A leucine on a loop of the target sits where the heavy and light chains of this antibody Fv meet, touched by both. The target is a DUF4428 domain-containing protein from Secundilactobacillus collinoides, or possibly one domain of it.

Target sequence: MAFCPIDRTRIGVLSFWKVKDGVICNTCGRKIGLIHGIDDAEEIARSYTVDELKELVSNHQQVSRKHAKVQYS

Starting Fv: VH: EVQLQQSGPELVKPGASVKISCKASGYTFTKNIMNWVKQSHGKNLEWIGLIYPDNGYTRYNQKFKGKATLTVDKSSRTAYMELLSLTSEDSAVYYCARVKFPGSAMDVWGAGTTVTVSS VL: DIQMTQTTSSLSASLGDRVTISCRASQDIDDNLHWYQQKPDGTVNLLIFYADFLQSGVPSRFSGSGSGTDYSLTISNLEQEDIATYFCQQIDDDLITFGGGTKLEIK

A model of the two together, with the target as the first chain:
Amino acid sequence: MAFCPIDRTRIGVLSFWKVKDGVICNTCGRKIGLIHGIDDAEEIARSYTVDELKELVSNHQQVSRKHAKVQYS
Amino acid sequence: EVQLQQSGPELVKPGASVKISCKASGYTFTKNIMNWVKQSHGKNLEWIGLIYPDNGYTRYNQKFKGKATLTVDKSSRTAYMELLSLTSEDSAVYYCARVKFPGSAMDVWGAGTTVTVSS
Amino acid sequence: DIQMTQTTSSLSASLGDRVTISCRASQDIDDNLHWYQQKPDGTVNLLIFYADFLQSGVPSRFSGSGSGTDYSLTISNLEQEDIATYFCQQIDDDLITFGGGTKLEIK
Repeated sequence: MAFCPIDRTRIGVLSFWKVKDGVICNTCGRKIGLIHGIDDAEEIARSYTVDELKELVSNHQQVSRKHAKVQYS
Repeated sequence: EVQLQQSGPELVKPGASVKISCKASGYTFTKNIMNWVKQSHGKNLEWIGLIYPDNGYTRYNQKFKGKATLTVDKSSRTAYMELLSLTSEDSAVYYCARVKFPGSAMDVWGAGTTVTVSS
Repeated sequence: DIQMTQTTSSLSASLGDRVTISCRASQDIDDNLHWYQQKPDGTVNLLIFYADFLQSGVPSRFSGSGSGTDYSLTISNLEQEDIATYFCQQIDDDLITFGGGTKLEIK
């Protein structure tokens, strides 16, 4: 059983986000604009580290598709 | 085109077991999640469990632990569900359904397999 | 465990009508709510995911709304092909739960 590194909630086995260096809960993903199956959200999530996502959540900011493009180039 | 082809209807005796299949086509079998759902009396839907085909990891609804066993054969792109110690309460239609990502909806369903447990 | 309740088990309406089907969760499910259509032949289709996103290929006369514990599926301009049973579904950390279904008939 794992806990989300951002908000310390339990990460269930049915709903979560794989990111560059870990796993976060669905709630934190939703706060930063990640919705499963929408706008390549899974690819975008994998381009961010946990620390980067902590900053986005703390600052009430959304993930960016530009971030994913930089990671691939 | 994404398709899930389920095996045909089963008529079985109480106390026996049955194994039904769900063959996937039109997507990468190991990159998605296969779920199984029971429909009783043509109405009530109950989630049985899921399997990750890439590593065989399973998660079951507690109600179905000991009743259902989920497996996959990656080479034939087929998921299986075995039901044990059948009773009349196991008579139902059983669906397989694909989930693309953890937490997303069941976006493709098989046509269902009717299991009838004779008295 | 989270219970999903569809209090209307069957519903009858006329072609061209607008109908709303309700689904209530026993606790806040944060829009983790999906809607499915089961045709009389048993075919099951995803209609709406995450409360209000329309699945690709589904007619725009279908829409979803709601938040927290109360969710709705709305069908406008009912057509003959909308004869079906409609199920809501939630996904939490440990369990997937369906509503009891609402059977829609057209006069």

All structures and effects described here come from computation, not from measurement. Binder residues carry H: or L: for the heavy or light chain, target residues have no prefix, and numbering is sequential along each chain.

At the start, that leucine, Leu14, lies against H:Trp47, H:Leu50 and L:Ile91. CDR-H3 reaches Phe16 and His36, CDR-L2 covers Ile35 and Ile38, and CDR-L1 meets the helical residues Asn26 and Arg30. Each mutant is compared with the parent, meaning the best design so far.

## Arginine at H:103

What does H:Gly103Arg do in CDR-H3? Predicted affinity decreases. The glycine forms a backbone hydrogen bond with Leu14, and such a close approach may leave little room for a side chain. The mutant cannot be placed reliably, so its contacts are unknown.

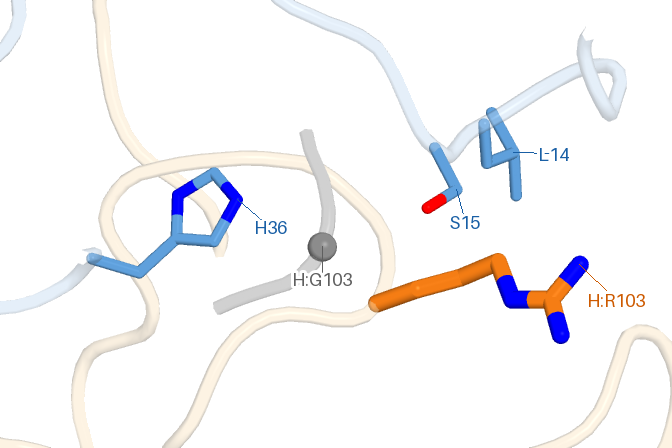
H:Gly103Arg near Leu14, Ser15 and His36, with the old side chain gray, the new one orange and target residues blue. Only one of the repeated predictions is pictured each time, with dashes for its possible hydrogen bonds; some don't hold up in repeat predictions, and the text doesn't count them.

## Two light-chain loops

How do L:Tyr50Lys and L:Asp93Tyr fare together? The mutant is predicted to bind more weakly. In the parent, L:Tyr50 of CDR-L2 rests on Ile35 and His36, while L:Asp93 of CDR-L3 lies against Gly12 and bonds to the Val13 backbone. No dependable structure emerges, and either change could be responsible.

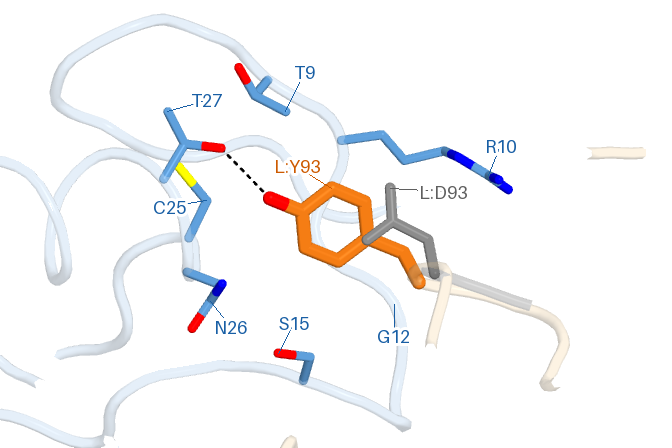
L:Asp93Tyr with nearby target residues, including Arg10, Gly12 and Asn26.

## Isoleucine at H:102

What follows from H:Pro102Ile in CDR-H3? It is predicted to diminish binding. The proline touches Phe16, and its backbone hydrogen-bonds to His36. Its ring may hold the loop in shape for both contacts, though the mutant's placement is too uncertain to confirm this.

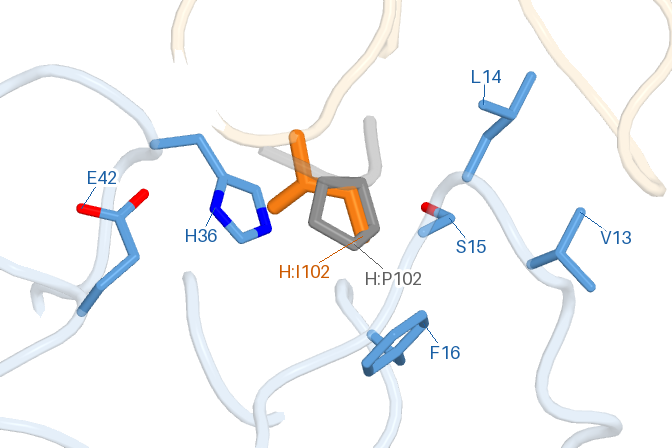
H:Pro102Ile near Leu14, Phe16 and His36.

## Arginine at H:102

And a charged residue there, with H:Pro102Arg? Predicted affinity decreases, again without a trustworthy pose. A long, flexible cation is plausibly a poor substitute for a compact ring beside Phe16, and the starting design remains the parent.

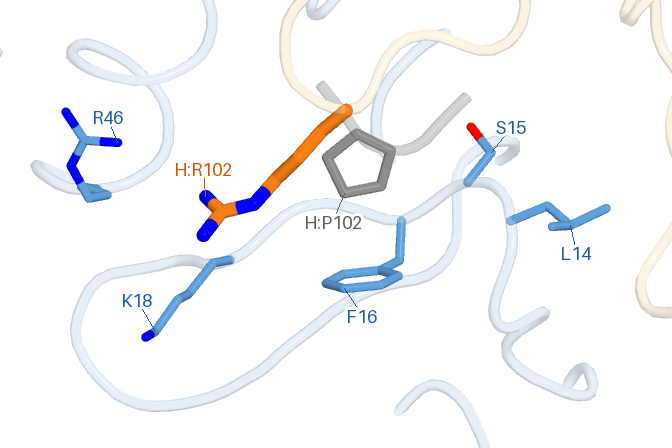
H:Pro102Arg near Phe16, Lys18 and Arg46.

## Across three loops

What happens when H:Arg59Val, L:Asp31Ser and L:Phe53Tyr arrive together? Predicted affinity increases greatly, and all three are carried forward. In CDR-H2, valine touches both Val13 and Leu14, where arginine reached only Val13. The Leu14 contacts also extend to L:Ile96 and a backbone hydrogen bond from L:Asp93, while L:Tyr53 stays on Ile35 and Ile38.

The gain comes despite losing the salt bridge from L:Asp31 to Arg30 and the hydrogen bond from L:Asn32 to Asn26. A closer nonpolar fit around Leu14 may explain it, but no single change can take the credit.

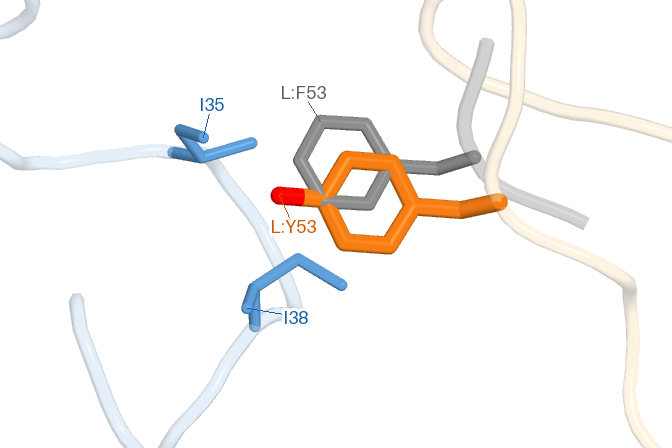
L:Phe53Tyr beside Ile35 and Ile38.

## A methyl and a hydroxyl

What comes of trimming two side chains with H:Ala105Gly and L:Tyr50Phe? This mutant is predicted to bind more tightly and becomes the parent. L:Phe50 still covers Ile35 and His36, so that packing needs no hydroxyl, and L:Asn32 regains its bond to Asn26. Neither residue at H:105 in CDR-H3 touches the target steadily, so any effect there is probably indirect. The two contributions cannot be separated.

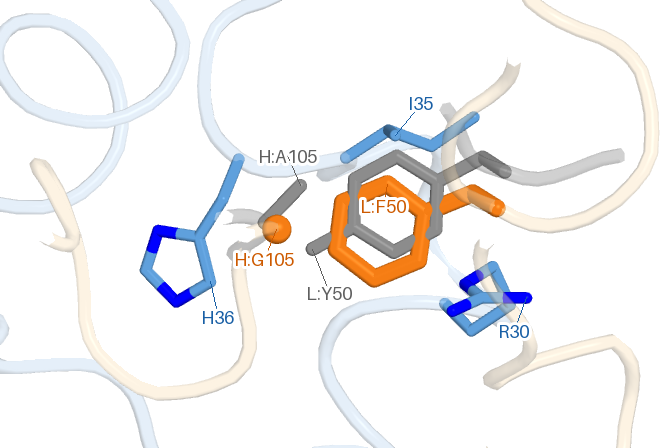
L:Tyr50Phe and H:Ala105Gly with Arg30, Ile35 and His36.

## Longer, charged side chains

How does the Fv respond to H:Leu50Arg with L:Asp94Glu? Predicted affinity decreases sharply. In the parent, H:Leu50 of CDR-H2 meets Leu14, and L:Asp94 of CDR-L3 forms a salt bridge with Arg10. Burying a charge beside Leu14 could be costly, and a longer acid could misalign the bridge, but there is no reliable model to check either idea.

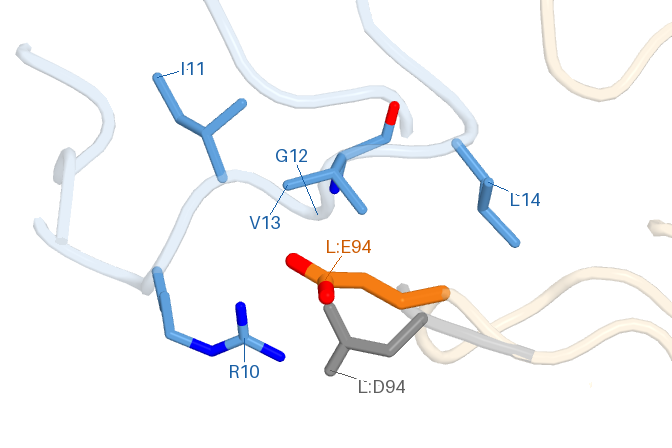
L:Asp94Glu laid onto the parent's pose, near Arg10, Val13 and Leu14.

## Methionine at H:59

What does a longer nonpolar side chain bring in H:Val59Met? The mutant is predicted to bind much more weakly. Methionine still touches Val13 and Leu14, and H:Tyr52 and H:Tyr57 even gain contacts with Val13. However, L:Asp93 loses its backbone hydrogen bonds to Val13 and Leu14. The longer side chain seems to shift this target loop out of register with CDR-L3.

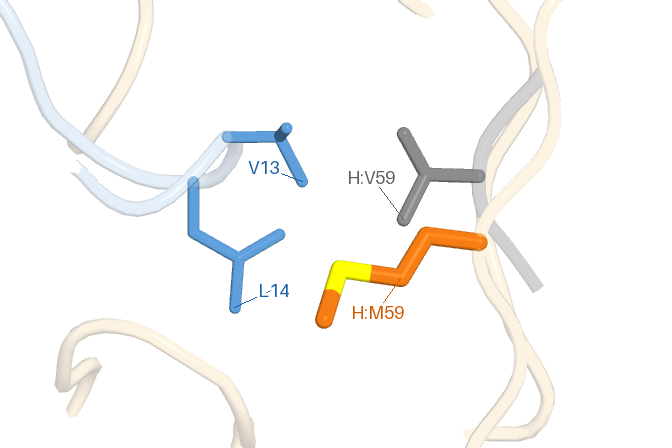
H:Val59Met beside Val13 and Leu14.

## Neighbors in CDR-H3

How does the adjacent pair H:Phe101Leu and H:Pro102Ile turn out? Predicted affinity decreases by a wide margin. In the parent, H:Phe101 spans His36, Gly37 and Glu42, while H:Pro102 touches Phe16 and bonds to His36 through its backbone. The mutant's position on the target is too uncertain to show which contacts survive. H:Pro102Ile is unfavorable on its own in the starting design and probably contributes here, but the leucine's share is unknown.

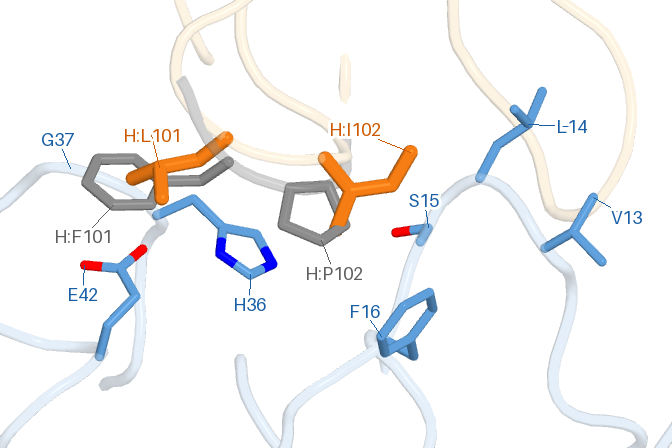
H:Phe101Leu and H:Pro102Ile near Phe16, His36, Gly37 and Glu42.

## CDR-H3, CDR-L1 and CDR-L3

What is the joint effect of H:Phe101Pro, L:Ser31Phe and L:Asp94Asn? They are predicted to diminish binding severely. Proline keeps the contacts of H:Phe101 with His36 and Glu42 but misses Gly37. L:Phe31 leans on Arg30, which serine only grazed, while L:Asn32 loses a hydrogen bond to that arginine. Neutral L:Asn94 gives up the salt bridge to Arg10. Any of these losses may contribute.

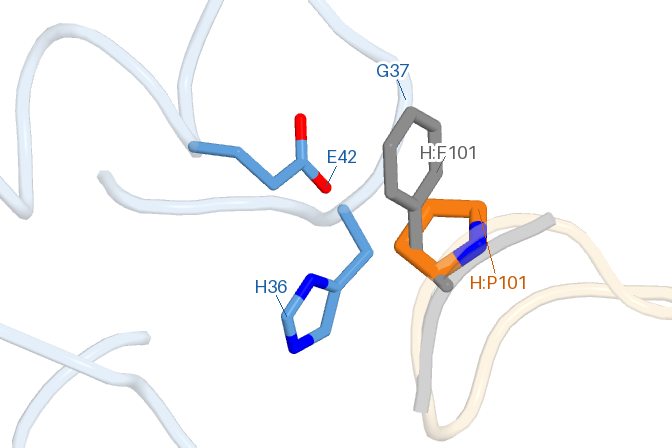
H:Phe101Pro with His36, Gly37 and Glu42.

## Revisiting H:59 and L:53

Where do H:Val59Ser and L:Tyr53Phe lead? Predicted affinity decreases. Serine only brushes Val13 and Leu14, and the backbone bond between L:Asp93 and Leu14 disappears, although H:Tyr52 picks up contacts with Val13 and Phe16. L:Phe53 covers Ile35 and Ile38 as tyrosine did. The contacts point toward the loss of valine's packing, without ruling out a role for the missing hydroxyl.

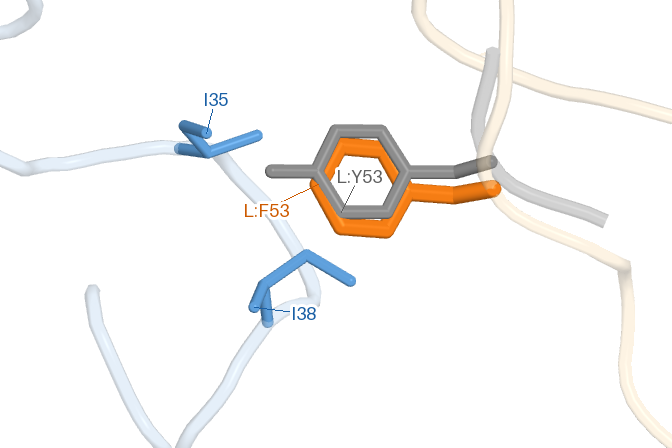
L:Tyr53Phe beside Ile35 and Ile38.

## Histidine at L:53

What about a smaller ring, with L:Tyr53His? Predicted affinity is essentially unchanged, and the parent keeps its tyrosine. Histidine holds on to Ile38 but no longer reaches Ile35, which suggests that the Ile35 contact is dispensable at this position.

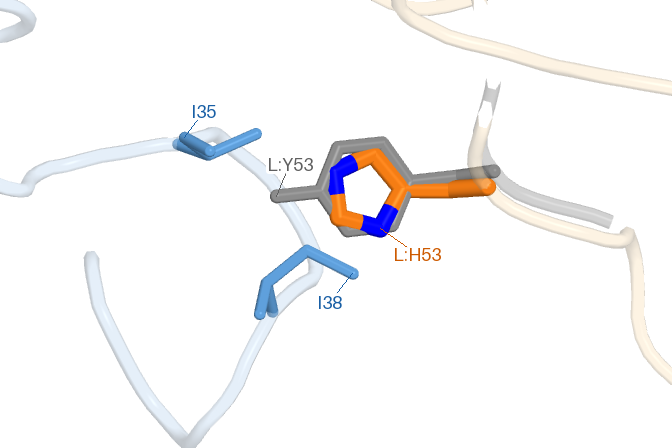
L:Tyr53His beside Ile35 and Ile38.

## Larger aromatics

How does added bulk from H:Pro102Trp and L:Leu95Phe play out? The Fv is predicted to bind far more weakly. Tryptophan retains proline's contacts with Phe16 and His36 and adds Leu14, while L:95 in CDR-L3 hardly reaches Leu14 in either form. The contacts do not explain the drop.

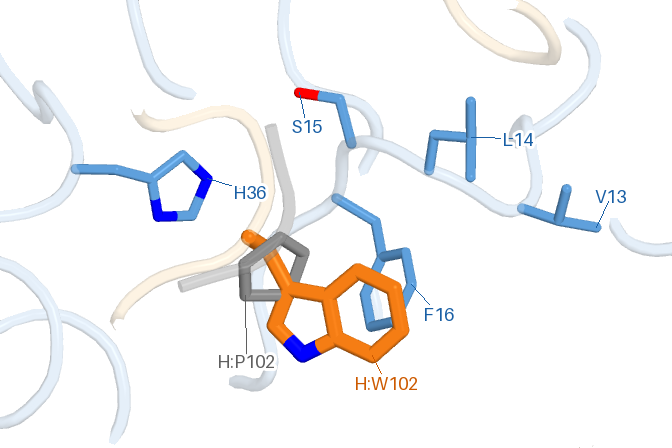
H:Pro102Trp near Leu14, Phe16 and His36.

## Proline at H:103, tyrosine at L:50

What if H:Gly103Pro accompanies the reversion L:Phe50Tyr? Predicted affinity decreases steeply. The new proline touches Ser15 and His36 but lacks glycine's backbone bond to Leu14. Neighboring H:Pro102 gains contact with Leu14 and loses its bond to His36, and L:Tyr50 keeps only Ile35. Proline has no amide hydrogen and restricts the backbone, so it may reshape CDR-H3, though its effect is not isolated here.

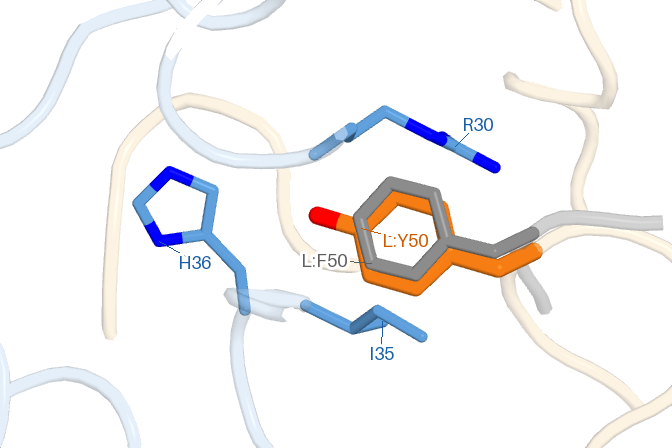
L:Phe50Tyr with Arg30, Ile35 and His36.

## Threonine at L:96

What does L:Ile96Thr do in CDR-L3? It is predicted to boost binding and is carried forward. Threonine sits against Leu14 as isoleucine did, while H:Val59 now touches only Val13. A smaller branched side chain may let Leu14 settle more comfortably between the chains, but the contacts alone do not account for the gain.

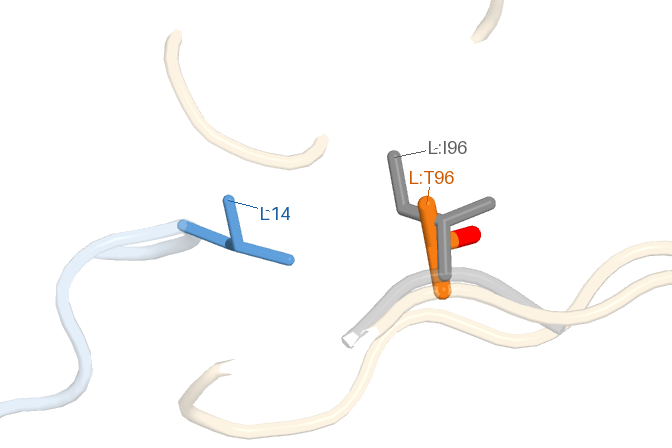
L:Ile96Thr beside Leu14.

## Isoleucine at L:53

How does an aliphatic side chain compare in L:Tyr53Ile? The mutant is predicted to bind more weakly. It keeps Ile38 and loses Ile35, yet histidine did the same at no apparent cost. The difference may therefore lie in the flat ring or polar group that tyrosine and histidine share.

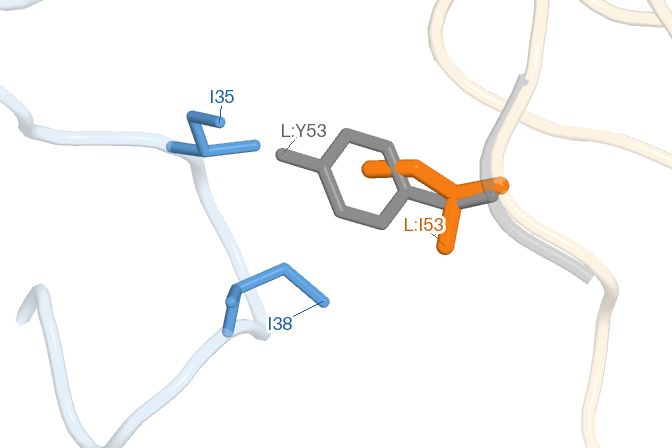
L:Tyr53Ile beside Ile35 and Ile38.

## CDR-H2 and CDR-L3

What results from H:Tyr57Val with L:Asp93Phe? Predicted affinity decreases. Valine gives up tyrosine's glancing contact with Val13. L:Phe93 preserves the Gly12 contact and the backbone bonds to Val13 and Leu14, but merely rests against Arg10, with which the parent's aspartate forms a salt bridge. Losing that charge pair is a plausible cause, though both changes may matter.

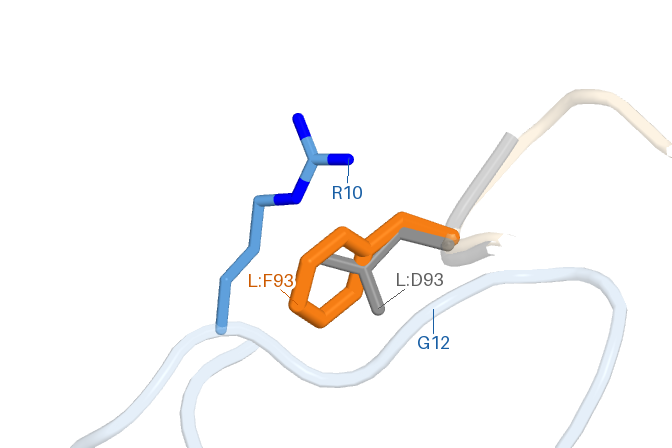
L:Asp93Phe beside Arg10 and Gly12.

## Aromatics in both CDR3 loops

How do H:Gly103Phe and L:Asp93Tyr affect the complex? Together they are predicted to diminish binding greatly, and the Fv sits differently on the target. H:Phe103 meets Val23, while L:Tyr93 lies against Met1, Ile11, Gly12 and Val13 and bonds to the Ile11 backbone. These positions lose their backbone pairing with Val13 and Leu14, along with the L:93 salt bridge, suggesting that the original arrangement cannot accommodate both rings.

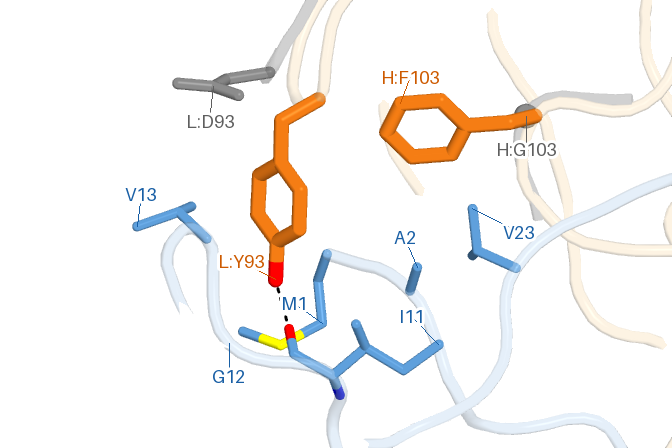
L:Asp93Tyr and H:Gly103Phe with Met1, Ile11, Val13 and Val23, with the parent laid onto the new pose.

## What the target wants

The best design carries H:Arg59Val, H:Ala105Gly, L:Asp31Ser, L:Tyr50Phe, L:Phe53Tyr and L:Ile96Thr. It is predicted to bind far more tightly than the starting Fv, and its interface is modelled with confidence.

Final Fv: VH: EVQLQQSGPELVKPGASVKISCKASGYTFTKNIMNWVKQSHGKNLEWIGLIYPDNGYTVYNQKFKGKATLTVDKSSRTAYMELLSLTSEDSAVYYCARVKFPGSGMDVWGAGTTVTVSS VL: DIQMTQTTSSLSASLGDRVTISCRASQDIDSNLHWYQQKPDGTVNLLIFFADYLQSGVPSRFSGSGSGTDYSLTISNLEQEDIATYFCQQIDDDLTTFGGGTKLEIK

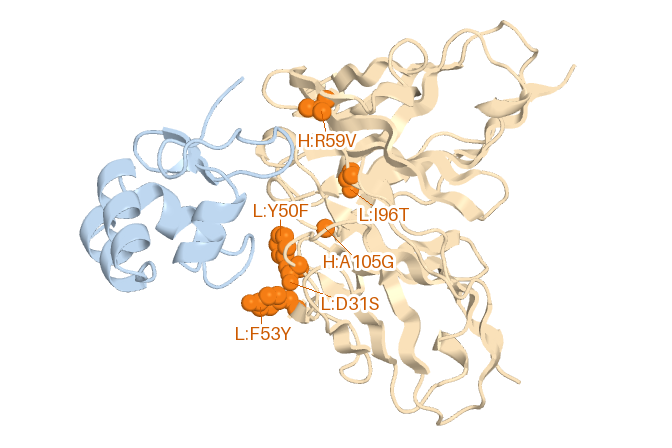
The final complex, with the target pale blue, the binder pale orange and side chains that differ from the start as orange spheres.

The predictions favor a mostly nonpolar pocket for Leu14, made of H:Trp47, L:Ile91 and the small L:Thr96, with a compact valine at H:59 against Val13. Backbone hydrogen bonds from H:Gly103 and L:Asp93 hold the same target loop, and aspartates at L:93 and L:94 pair with Arg10.

Around His36, they favor H:Phe101 and H:Pro102, the latter also covering Phe16. Ile35 and Ile38 are best met by rings: L:Phe49, L:Phe50, and tyrosine or histidine at L:53. Asn26 and Arg30 take hydrogen bonds from CDR-L1, and the best design does without a salt bridge from L:31.

The predictions argue most clearly against replacing H:Pro102 or H:Gly103, and against methionine at H:59 and isoleucine at L:53. Placing a charge at H:50 beside Leu14 or removing the acids facing Arg10 also looks unfavorable, although that evidence comes only from combined changes.